Student: The target is bacterial 8-oxo-dGTP diphosphatase, with this sequence: MIMTTICYLQKDGKTLFMHRIKKKNDINEGKWIGVGGKFEPGEDPETCVTREVYEETGYVLDKLNFVGFVTFPGIVNGEDEGMFLFTSDCFHGSFKPSVDEGQLEWIPDEKIPQLNLWEGDRYFFDWFKQDRKVLACFTYENDQLVQKKIHFY

The starting minibinder is: RSPLEFARRHGLNRERLRELLRAAVRSAESLAAEGQVSPGAAWVARQLRPGADELPPEDRELYDRLSRIIEAVRQ

The two are predicted to dock like this:
């Protein structure tokens, strides 16, 4: 299983998204996603998300809110992905966005429904509004969500 | 691993490395008031630990302060 993290940074009624553009062989091409990436050897989820946020944004995370864990059967060229989902509204440092992954934009929260999101990712914004932790499994076929399992704990 | 290798890996000149250390110290101080360890501050401290003795004096003072704050919270 390919292990990943994703973090939605939040401040002043806005959420930071990566608009995935102009990247060959990117399964996320054209989508808006949170900041994150794959584990490096020896990392735990907190270390991975902290590193990825620094590398992509320049921010040092003060706090993390763990929201849940989502599996995606077969989504990475037949390999399963397991993704640790976080939010944070507390971070320091100078915003120095990387241009290699796409374009970072602060999106007003009221405009999030208008973004080109993965259908399953729309559920995350409901989960952020409540305190239970989530285990979920999202199955995609041809970029369409064809099956979902969602459990709150 | 030395602070120079960390800085080169992340594209940091000396000024940016010092700014990162200052941000990490502020993060550590903010969370220490709540009895917590900042994930970002802890990560910076771990990255710089293997070569901290090679830091210029002002940067070494920031690193030492960062390390002491984190250690104090963990006790």
């Amino acid at each position: 299983m390919i292990m990943t993290t994703i973090c939605y940074l939040q401040k002043d009624g806005k959420t930071l998204f990566m608009h995935r553009i102009k990247k060959k062989n990117d399964i996320n091409e054209g989508k808006w996603i949170g900041v994150g990436g794959k584990f490096e050897p020896g990392e735990d989820p907190e270390t991975c998300v902290t590193r990825e946020v620094y590398e992509e944004t320049g921010y040092v995370l003060d706090k993390l809110n763990f929201v849940g864990f989502v599996t995606f059967p077969g989504i990475v060229n037949g390999e399963d992905e397991g993704m640790f989902l976080f939010t944070s509204d507390c971070f320091h440092g100078s915003f120095k966005p990387s241009v290699d992954e796409g374009q970072l934009e602060w999106i007003p929260d009221e405009k999030i429904p208008q973004l080109n999101l993965w259908e399953g990712d729309r559920y995350f914004f409901d989960w952020f509004k409540q305190d239970r932790k989530v285990l979920a499994c999202f199955t995609y076929e041809n970029d369409q969500l064809v099956q979902k399992k969602i459990h709150f704990y | 691993r030395s602070p120079l290798e960390f800085a080169r890996r992340h594209g940091l000149n000396r000024e940016r490395l010092r700014e990162l250390l200052r941000a990490a110290v502020r993060s550590a101080e903010s969370l220490a008031a709540e009895g917590q360890v900042s994930p970002g501050a802890a990560w910076v401290a771990r990255q710089l630990r293997p070569g901290a003795d090679e830091l210029p004096p002002e940067d070494r003072e920031l690193y030492d302060r960062l390390s002491r704050i984190i250690e104090a919270v963990r006790q």

Every structure and binding outcome here is a computational prediction, not a measurement.

What happens with H10F, in the binder's first helix, where His10 rests against the target's Glu55?

Tutor: It comes out far behind the starting sequence in the prediction. The binder adopts a different pose, with Phe10 against target Pro45, Phe66 and Phe84. The more hydrophobic ring may favor a competing nonpolar patch in this sequence background.

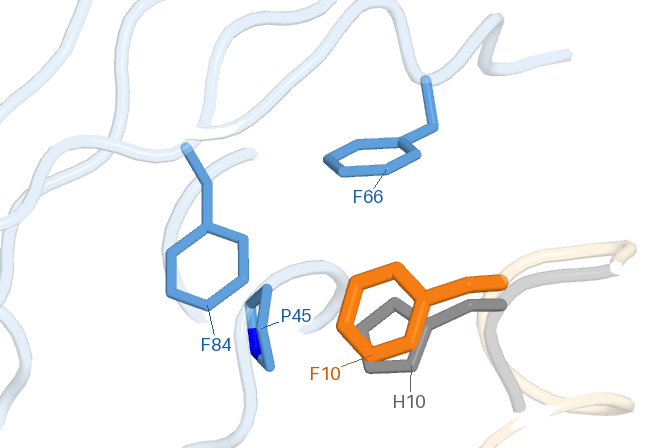
H10F with target Pro45, Phe66 and Phe84, the old binder laid onto the new pose (old side chain gray, new orange, target residues blue). In every panel, a dashed line is a polar contact in that particular model; the text counts only contacts that most of the models share.

Student: What about L20T, in helix 2, where Leu20 packs against target Tyr54?

Tutor: The prediction puts it far ahead, and it becomes the parent sequence. Thr20 still touches Tyr54 and adds a hydrogen bond to it. Binder Phe6 and His10 now reach that tyrosine too, Ala23 meets target Val60, and a like-charge approach between binder Arg16 and target Lys96 disappears. A smaller, hydroxyl-bearing side chain probably lets both helices settle around the tyrosine.

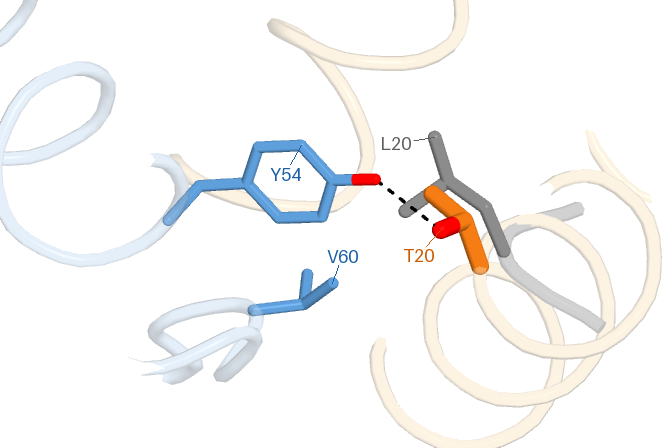
L20T with target Tyr54 and Val60.

Student: How do E19S, L31Y, A41V and R46H fare together? Leu31 lies against target Asp62 and Lys63, while the other three only graze the target.

Tutor: They come out far behind, and the binder cannot be placed reliably. Without trustworthy contacts, no single change can be blamed.

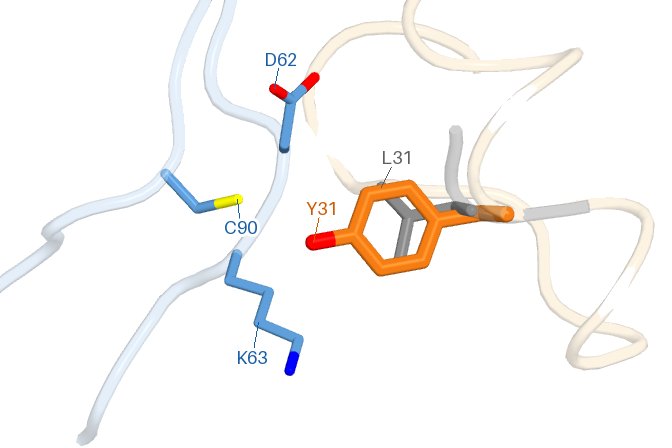
L31Y with target Asp62, Lys63 and Cys90.

Student: And H10F, L12W, L31R and S38L? On the target, His10 touches Tyr54 and Glu55, Leu12 brushes Tyr54, Leu31 meets Asp62 and Lys63, and Ser38 hydrogen-bonds to Leu61's backbone.

Tutor: This design falls far behind in the prediction, with no dependable pose. Leucine cannot supply Ser38's hydroxyl bond, which is one possible cause among several.

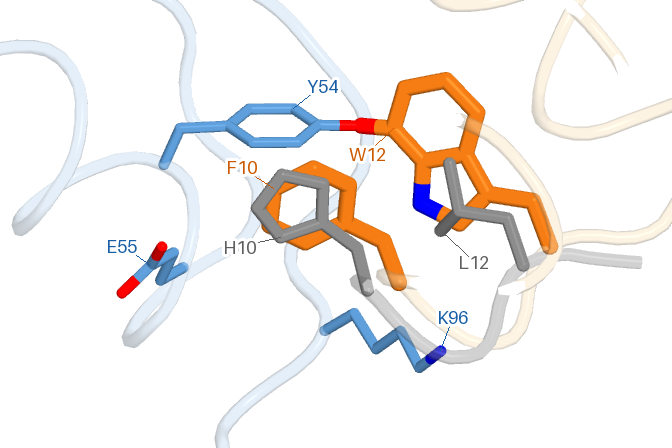
H10F and L12W with target Tyr54, Glu55 and Lys96.

Student: What does T20W do, at the threonine that packs against and hydrogen-bonds to target Tyr54?

Tutor: It lands far behind the parent sequence. Trp20 still contacts Tyr54, but without the hydrogen bond. Since leucine also offers only packing, the position appears to prefer a small polar partner over more hydrophobic surface.

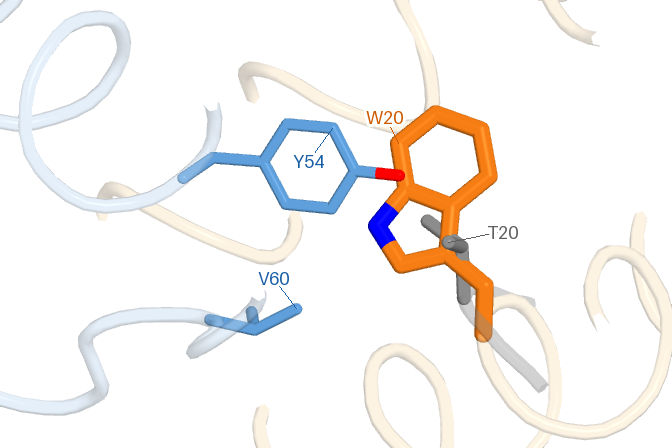
T20W with target Tyr54 and Val60.

Student: What of R16K, E19Q, L31N and A41P? Arg16 touches target Lys96, Leu31 meets Asp62 and Lys63, and Glu19 and Ala41 make only glancing contact.

Tutor: The prediction leaves them far behind, with the binder's placement uncertain. Proline lacks a backbone amide hydrogen and might disturb helix 3, but its effect is not isolated.

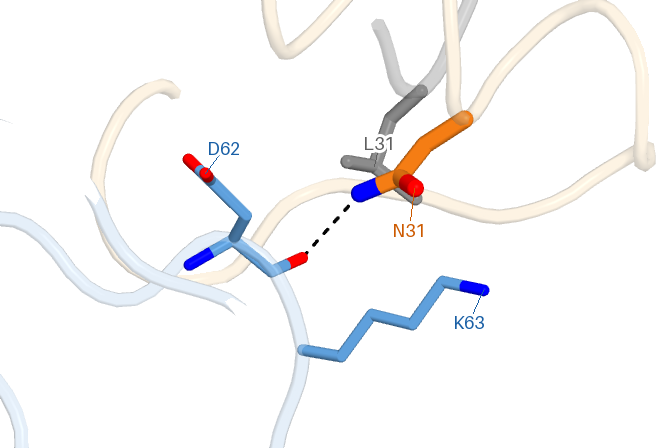
L31N with target Asp62 and Lys63.

Student: How about F6L with A41L? Phe6 lies on target Tyr54, and Ala41 skims Val60 and Leu61.

Tutor: The pair comes out far behind, and no reliable complex emerges. Losing an aromatic neighbor for Tyr54 could matter, as could crowding at binder position 41.

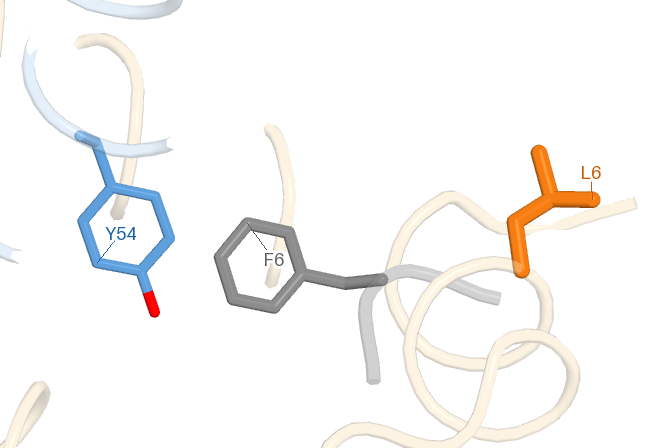
F6L with target Tyr54, the variant laid onto the earlier design's pose.

Student: And H10F with R26S? His10 contacts target Tyr54 and Glu55, and Arg26, in helix 2, contacts His92.

Tutor: This design comes out ahead in the prediction, so both changes join Thr20 in the parent sequence. Phe10 spreads across target Arg51, Tyr54 and Glu55, while Ser26 keeps the His92 contact. A phenyl ring can pack against both tyrosine and the carbon stretches of charged side chains. Yet H10F alone falls far behind in the starting sequence, so Thr20 may help seat the ring, or R26S may supply the gain.

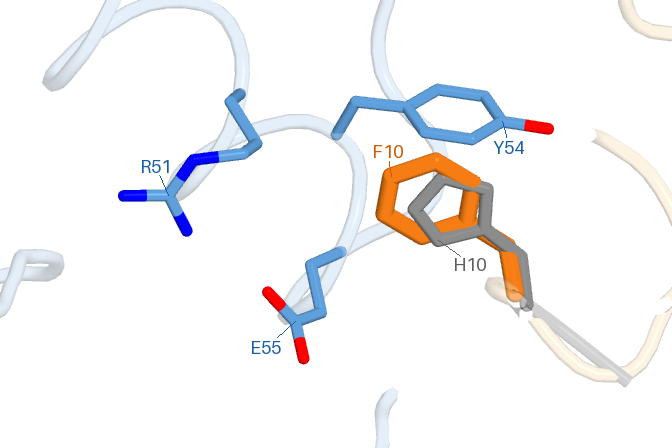
H10F with target Arg51, Tyr54 and Glu55.

Student: What follows from S27F, where helix 2's Ser27 hydrogen-bonds to target Asp62?

Tutor: It drops far behind, with no credible pose. Phenylalanine cannot donate a hydrogen bond to the carboxylate, and its ring is probably too bulky here.

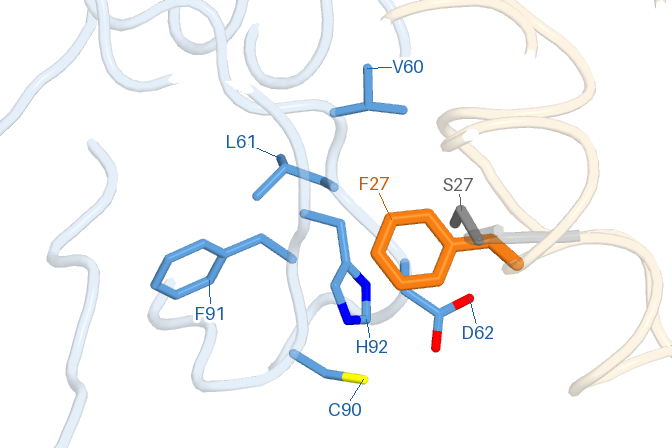
S27F with target Val60, Asp62, His92 and their neighbors.

Student: What about R9A and E19R? Arg9 forms a salt bridge with target Glu40 but sits near the positive Arg51, and Glu19 grazes Ser94.

Tutor: Together they finish far behind in the prediction. Ala9 has no steady contact, Arg19 still only grazes Ser94, and binder Phe6 leaves target Tyr54. The salt bridge may help hold helix 1 despite the nearby like charge, although E19R could also contribute.

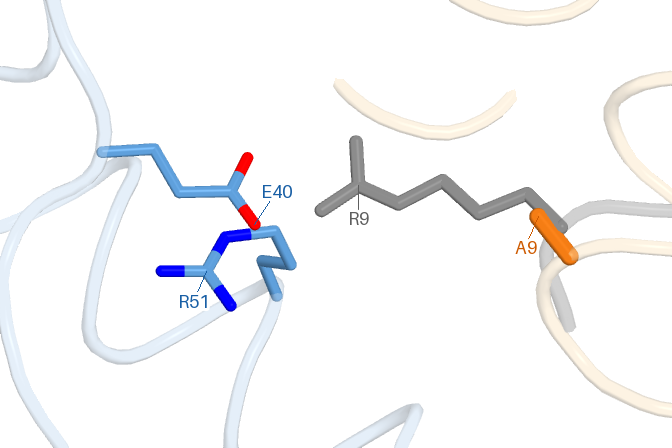
R9A with target Glu40 and Arg51.

Student: How do F10Y, E19S, S27F and S38Y do? On the target, Phe10 covers Arg51, Tyr54 and Glu55, Glu19 brushes Ser94, and the serines hydrogen-bond to Asp62 and Leu61's backbone.

Tutor: They come out far behind. The binder shifts to another surface, where Phe27 meets target Leu135, Ala136, Cys137, Lys149 and His151, and the other new residues hardly engage. Losing both serine bonds may release the original pose.

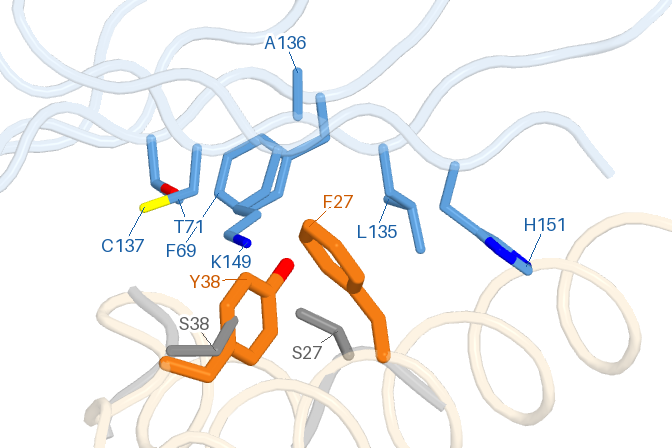
S27F and S38Y with target Phe69, Thr71, Leu135, Cys137 and His151, the old binder laid onto the new pose.

Student: And R1S, S30T, L31A and P56E? Arg1 and Pro56 are loop residues without steady target contacts, Ser30 just reaches target His92, and Leu31 rests on Asp62 and Lys63.

Tutor: The prediction places this design ahead, and all four changes enter the parent sequence. Thr30 packs against His92, Ala31 only skims Asp62, and Ser1 and Glu56 remain unengaged. Binder Ser38 gains packing with target Asp62, and Pro39 with Lys63 and Leu64, although binder Glu34 loses its salt bridge to Lys63. Less bulk at position 31 may let the neighboring loop sit closer, but the credit cannot be divided.

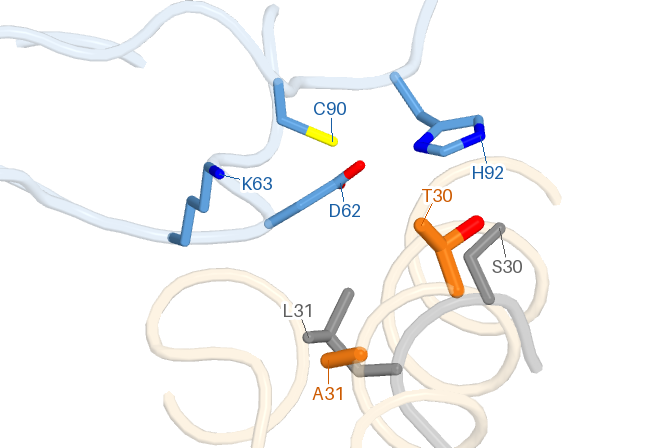
S30T and L31A with target Asp62, Lys63, Cys90 and His92.

Student: What about R9M, L12Y, E19D and P39T? Arg9 pairs with target Glu40, Leu12 and Glu19 touch lightly, and Pro39, in helix 3, nestles against target Glu46, Asp62, Lys63 and Leu64.

Tutor: This combination falls far behind. Thr39 hydrogen-bonds to Glu46 and, backbone to backbone, to Asp62, while Thr30 gains a bond to target His92. However, Met9 has no salt bridge, Phe6 loses target Tyr54, and Phe10 loses Arg51 and Glu55. The new bonds apparently cannot compensate for a loosened helix 1.

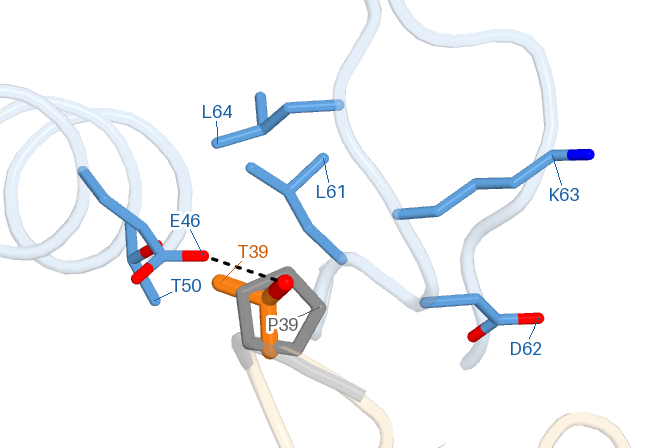
P39T with target Glu46, Asp62, Lys63 and Leu64.

Student: What happens with A7Q and R46D? Ala7 has no steady target contact, and Arg46 brushes target Thr47.

Tutor: The design comes out about level, and the parent sequence stays. Neither new residue holds a contact. Binder Ser27 gains hydrogen bonds to target His92 and Val60's backbone, while binder Thr30 and Pro39 lose some packing, perhaps an even trade.

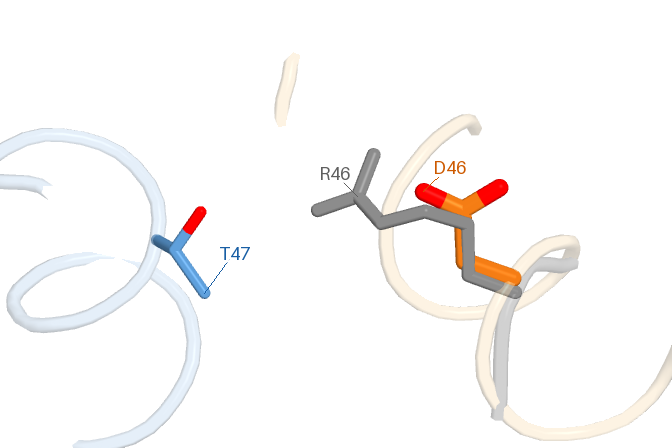
R46D with target Thr47.

Student: And I70V, in helix 4, where Ile70 has no lasting contact with the target?

Tutor: The prediction is essentially unchanged, and the change is not kept. Val70 also stays off the interface, which probably explains the tie.

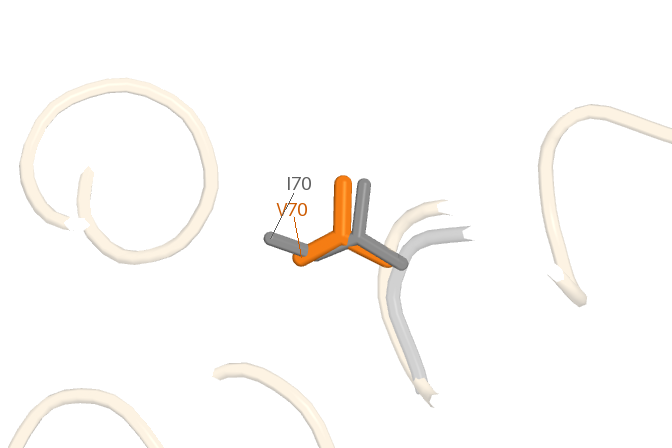
I70V, with no target residue close enough to draw.

Student: How about F10H, S26E, T30R and A31Q? On the target, Phe10 spans Arg51, Tyr54 and Glu55, Ser26 and Thr30 touch His92, and Ala31 skims Asp62.

Tutor: They end up far behind. Glu26 and Arg30 both hydrogen-bond to His92, Gln31 meets Asp62 and Lys63, and binder Glu34 regains its salt bridge. But His10 misses Arg51, and binder Ser38 loses its packing against Asp62. Those losses may outweigh the added polar contacts, which must compete with water.

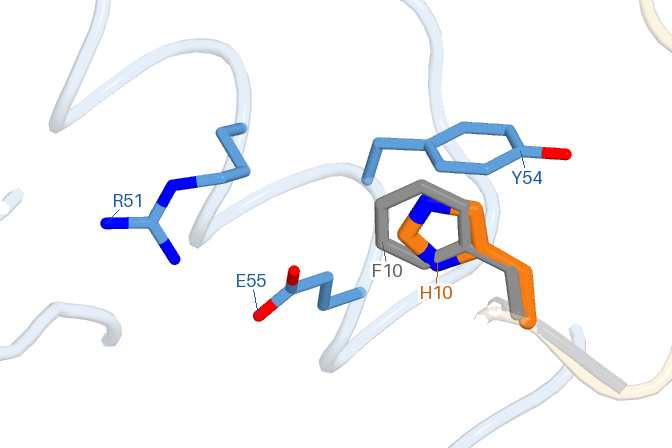
F10H with target Arg51, Tyr54 and Glu55.

Student: What do S38Y and G40P do? Ser38 and Gly40 both hydrogen-bond to target Leu61's backbone, and Ser38 also touches Asp62.

Tutor: The prediction puts them far behind and offers no trustworthy pose. Proline cannot donate a backbone hydrogen bond as glycine can, and tyrosine may crowd the loop, so either could disrupt this close approach.

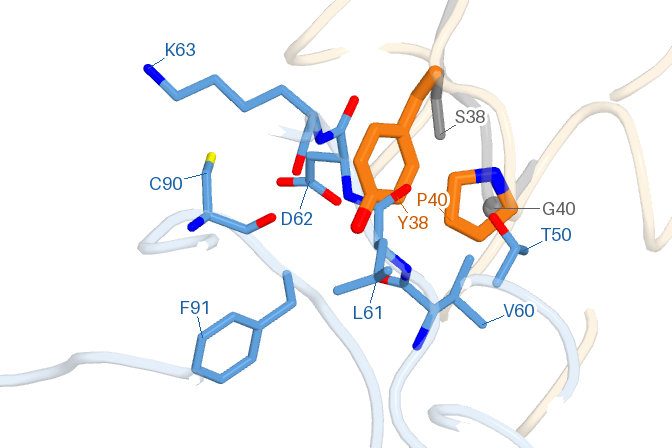
S38Y and G40P with target Val60, Leu61 and Asp62, the variant laid onto the earlier design's pose.

Student: And A24F with A31I? These helix 2 alanines lightly touch target Val60 and Asp62, respectively.

Tutor: The pair comes out far behind, without a dependable placement. Light contact need not mean spare room, and larger side chains may push the helix away.

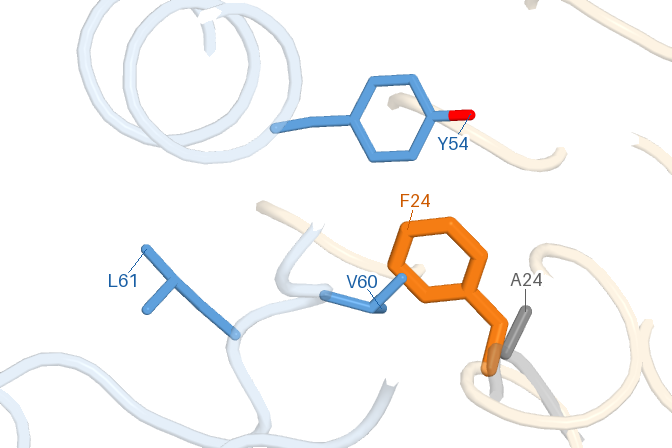
A24F with target Tyr54, Val60 and Leu61, the variant laid onto the earlier design's pose.

Student: What of R9H, R16W, A23L and S38Y? On the target, Arg9 pairs with Glu40, Arg16 grazes Lys96, Ala23 fits against Val60 and His92, and Ser38 engages Leu61 and Asp62.

Tutor: This design trails far behind in the prediction, and its pose is unresolved. Crowding at position 23 or lost polar bonds are plausible causes, but there are no contacts to distinguish them.

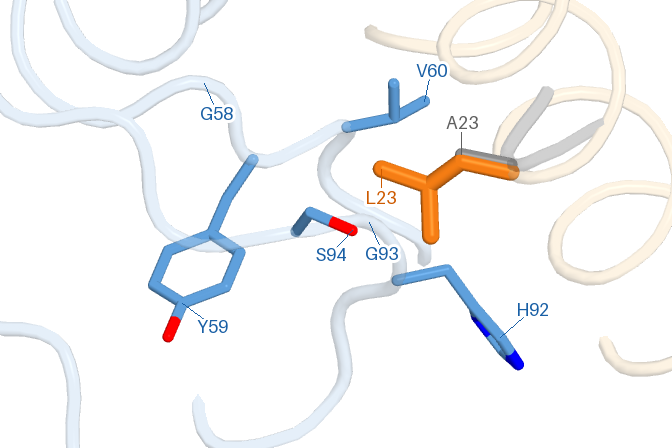
A23L with target Val60, His92 and their neighbors, the variant laid onto the earlier design's pose.

Student: Which design is best overall?

Tutor: The one carrying R1S, H10F, L20T, R26S, S30T, L31A and P56E. It comes out far ahead of the start, with a confidently predicted interface: SSPLEFARRFGLNRERLRETLRAAVSSAETAAAEGQVSPGAAWVARQLRPGADELEPEDRELYDRLSRIIEAVRQ

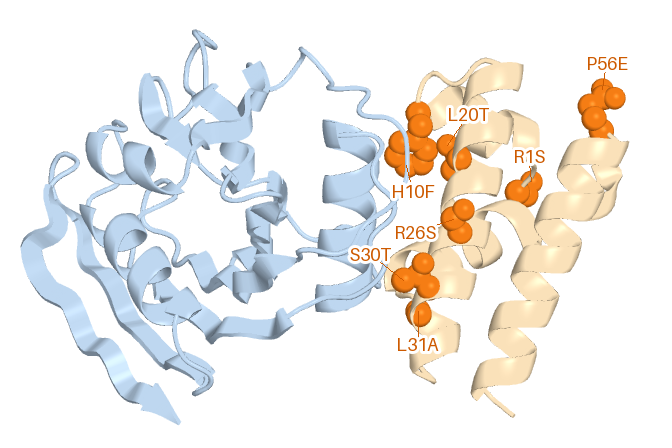
The final complex, with the target pale blue, the binder pale orange and side chains that differ from the start as orange spheres.

Student: What does this target want from a binder?

Tutor: The predictions favor surrounding target Tyr54 with binder Phe6, Phe10, Thr20 and Trp43, with Arg9 reaching target Glu40. The clearest evidence is for a small hydrogen-bonding residue at position 20, where threonine beats leucine and tryptophan. Phe10 depends on its background, and Trp43 is never varied.

Along helix 2, they favor compact residues: Ala23, Ser26 and Thr30 against target His92, Ser27 bonding to Asp62, and alanine at position 31. Binder Ser38, Pro39 and Gly40 then fit against the target's Leu61 to Leu64 stretch, with two hydrogen bonds to its backbone.

They disfavor a bulky ring at position 27 and, less certainly because the changes come in groups, bulk at 23, 24, 38 or 41, proline at 40, and losing Arg9. Extra hydrogen bonds do not appear to pay when the aromatic contacts of helix 1 are given up.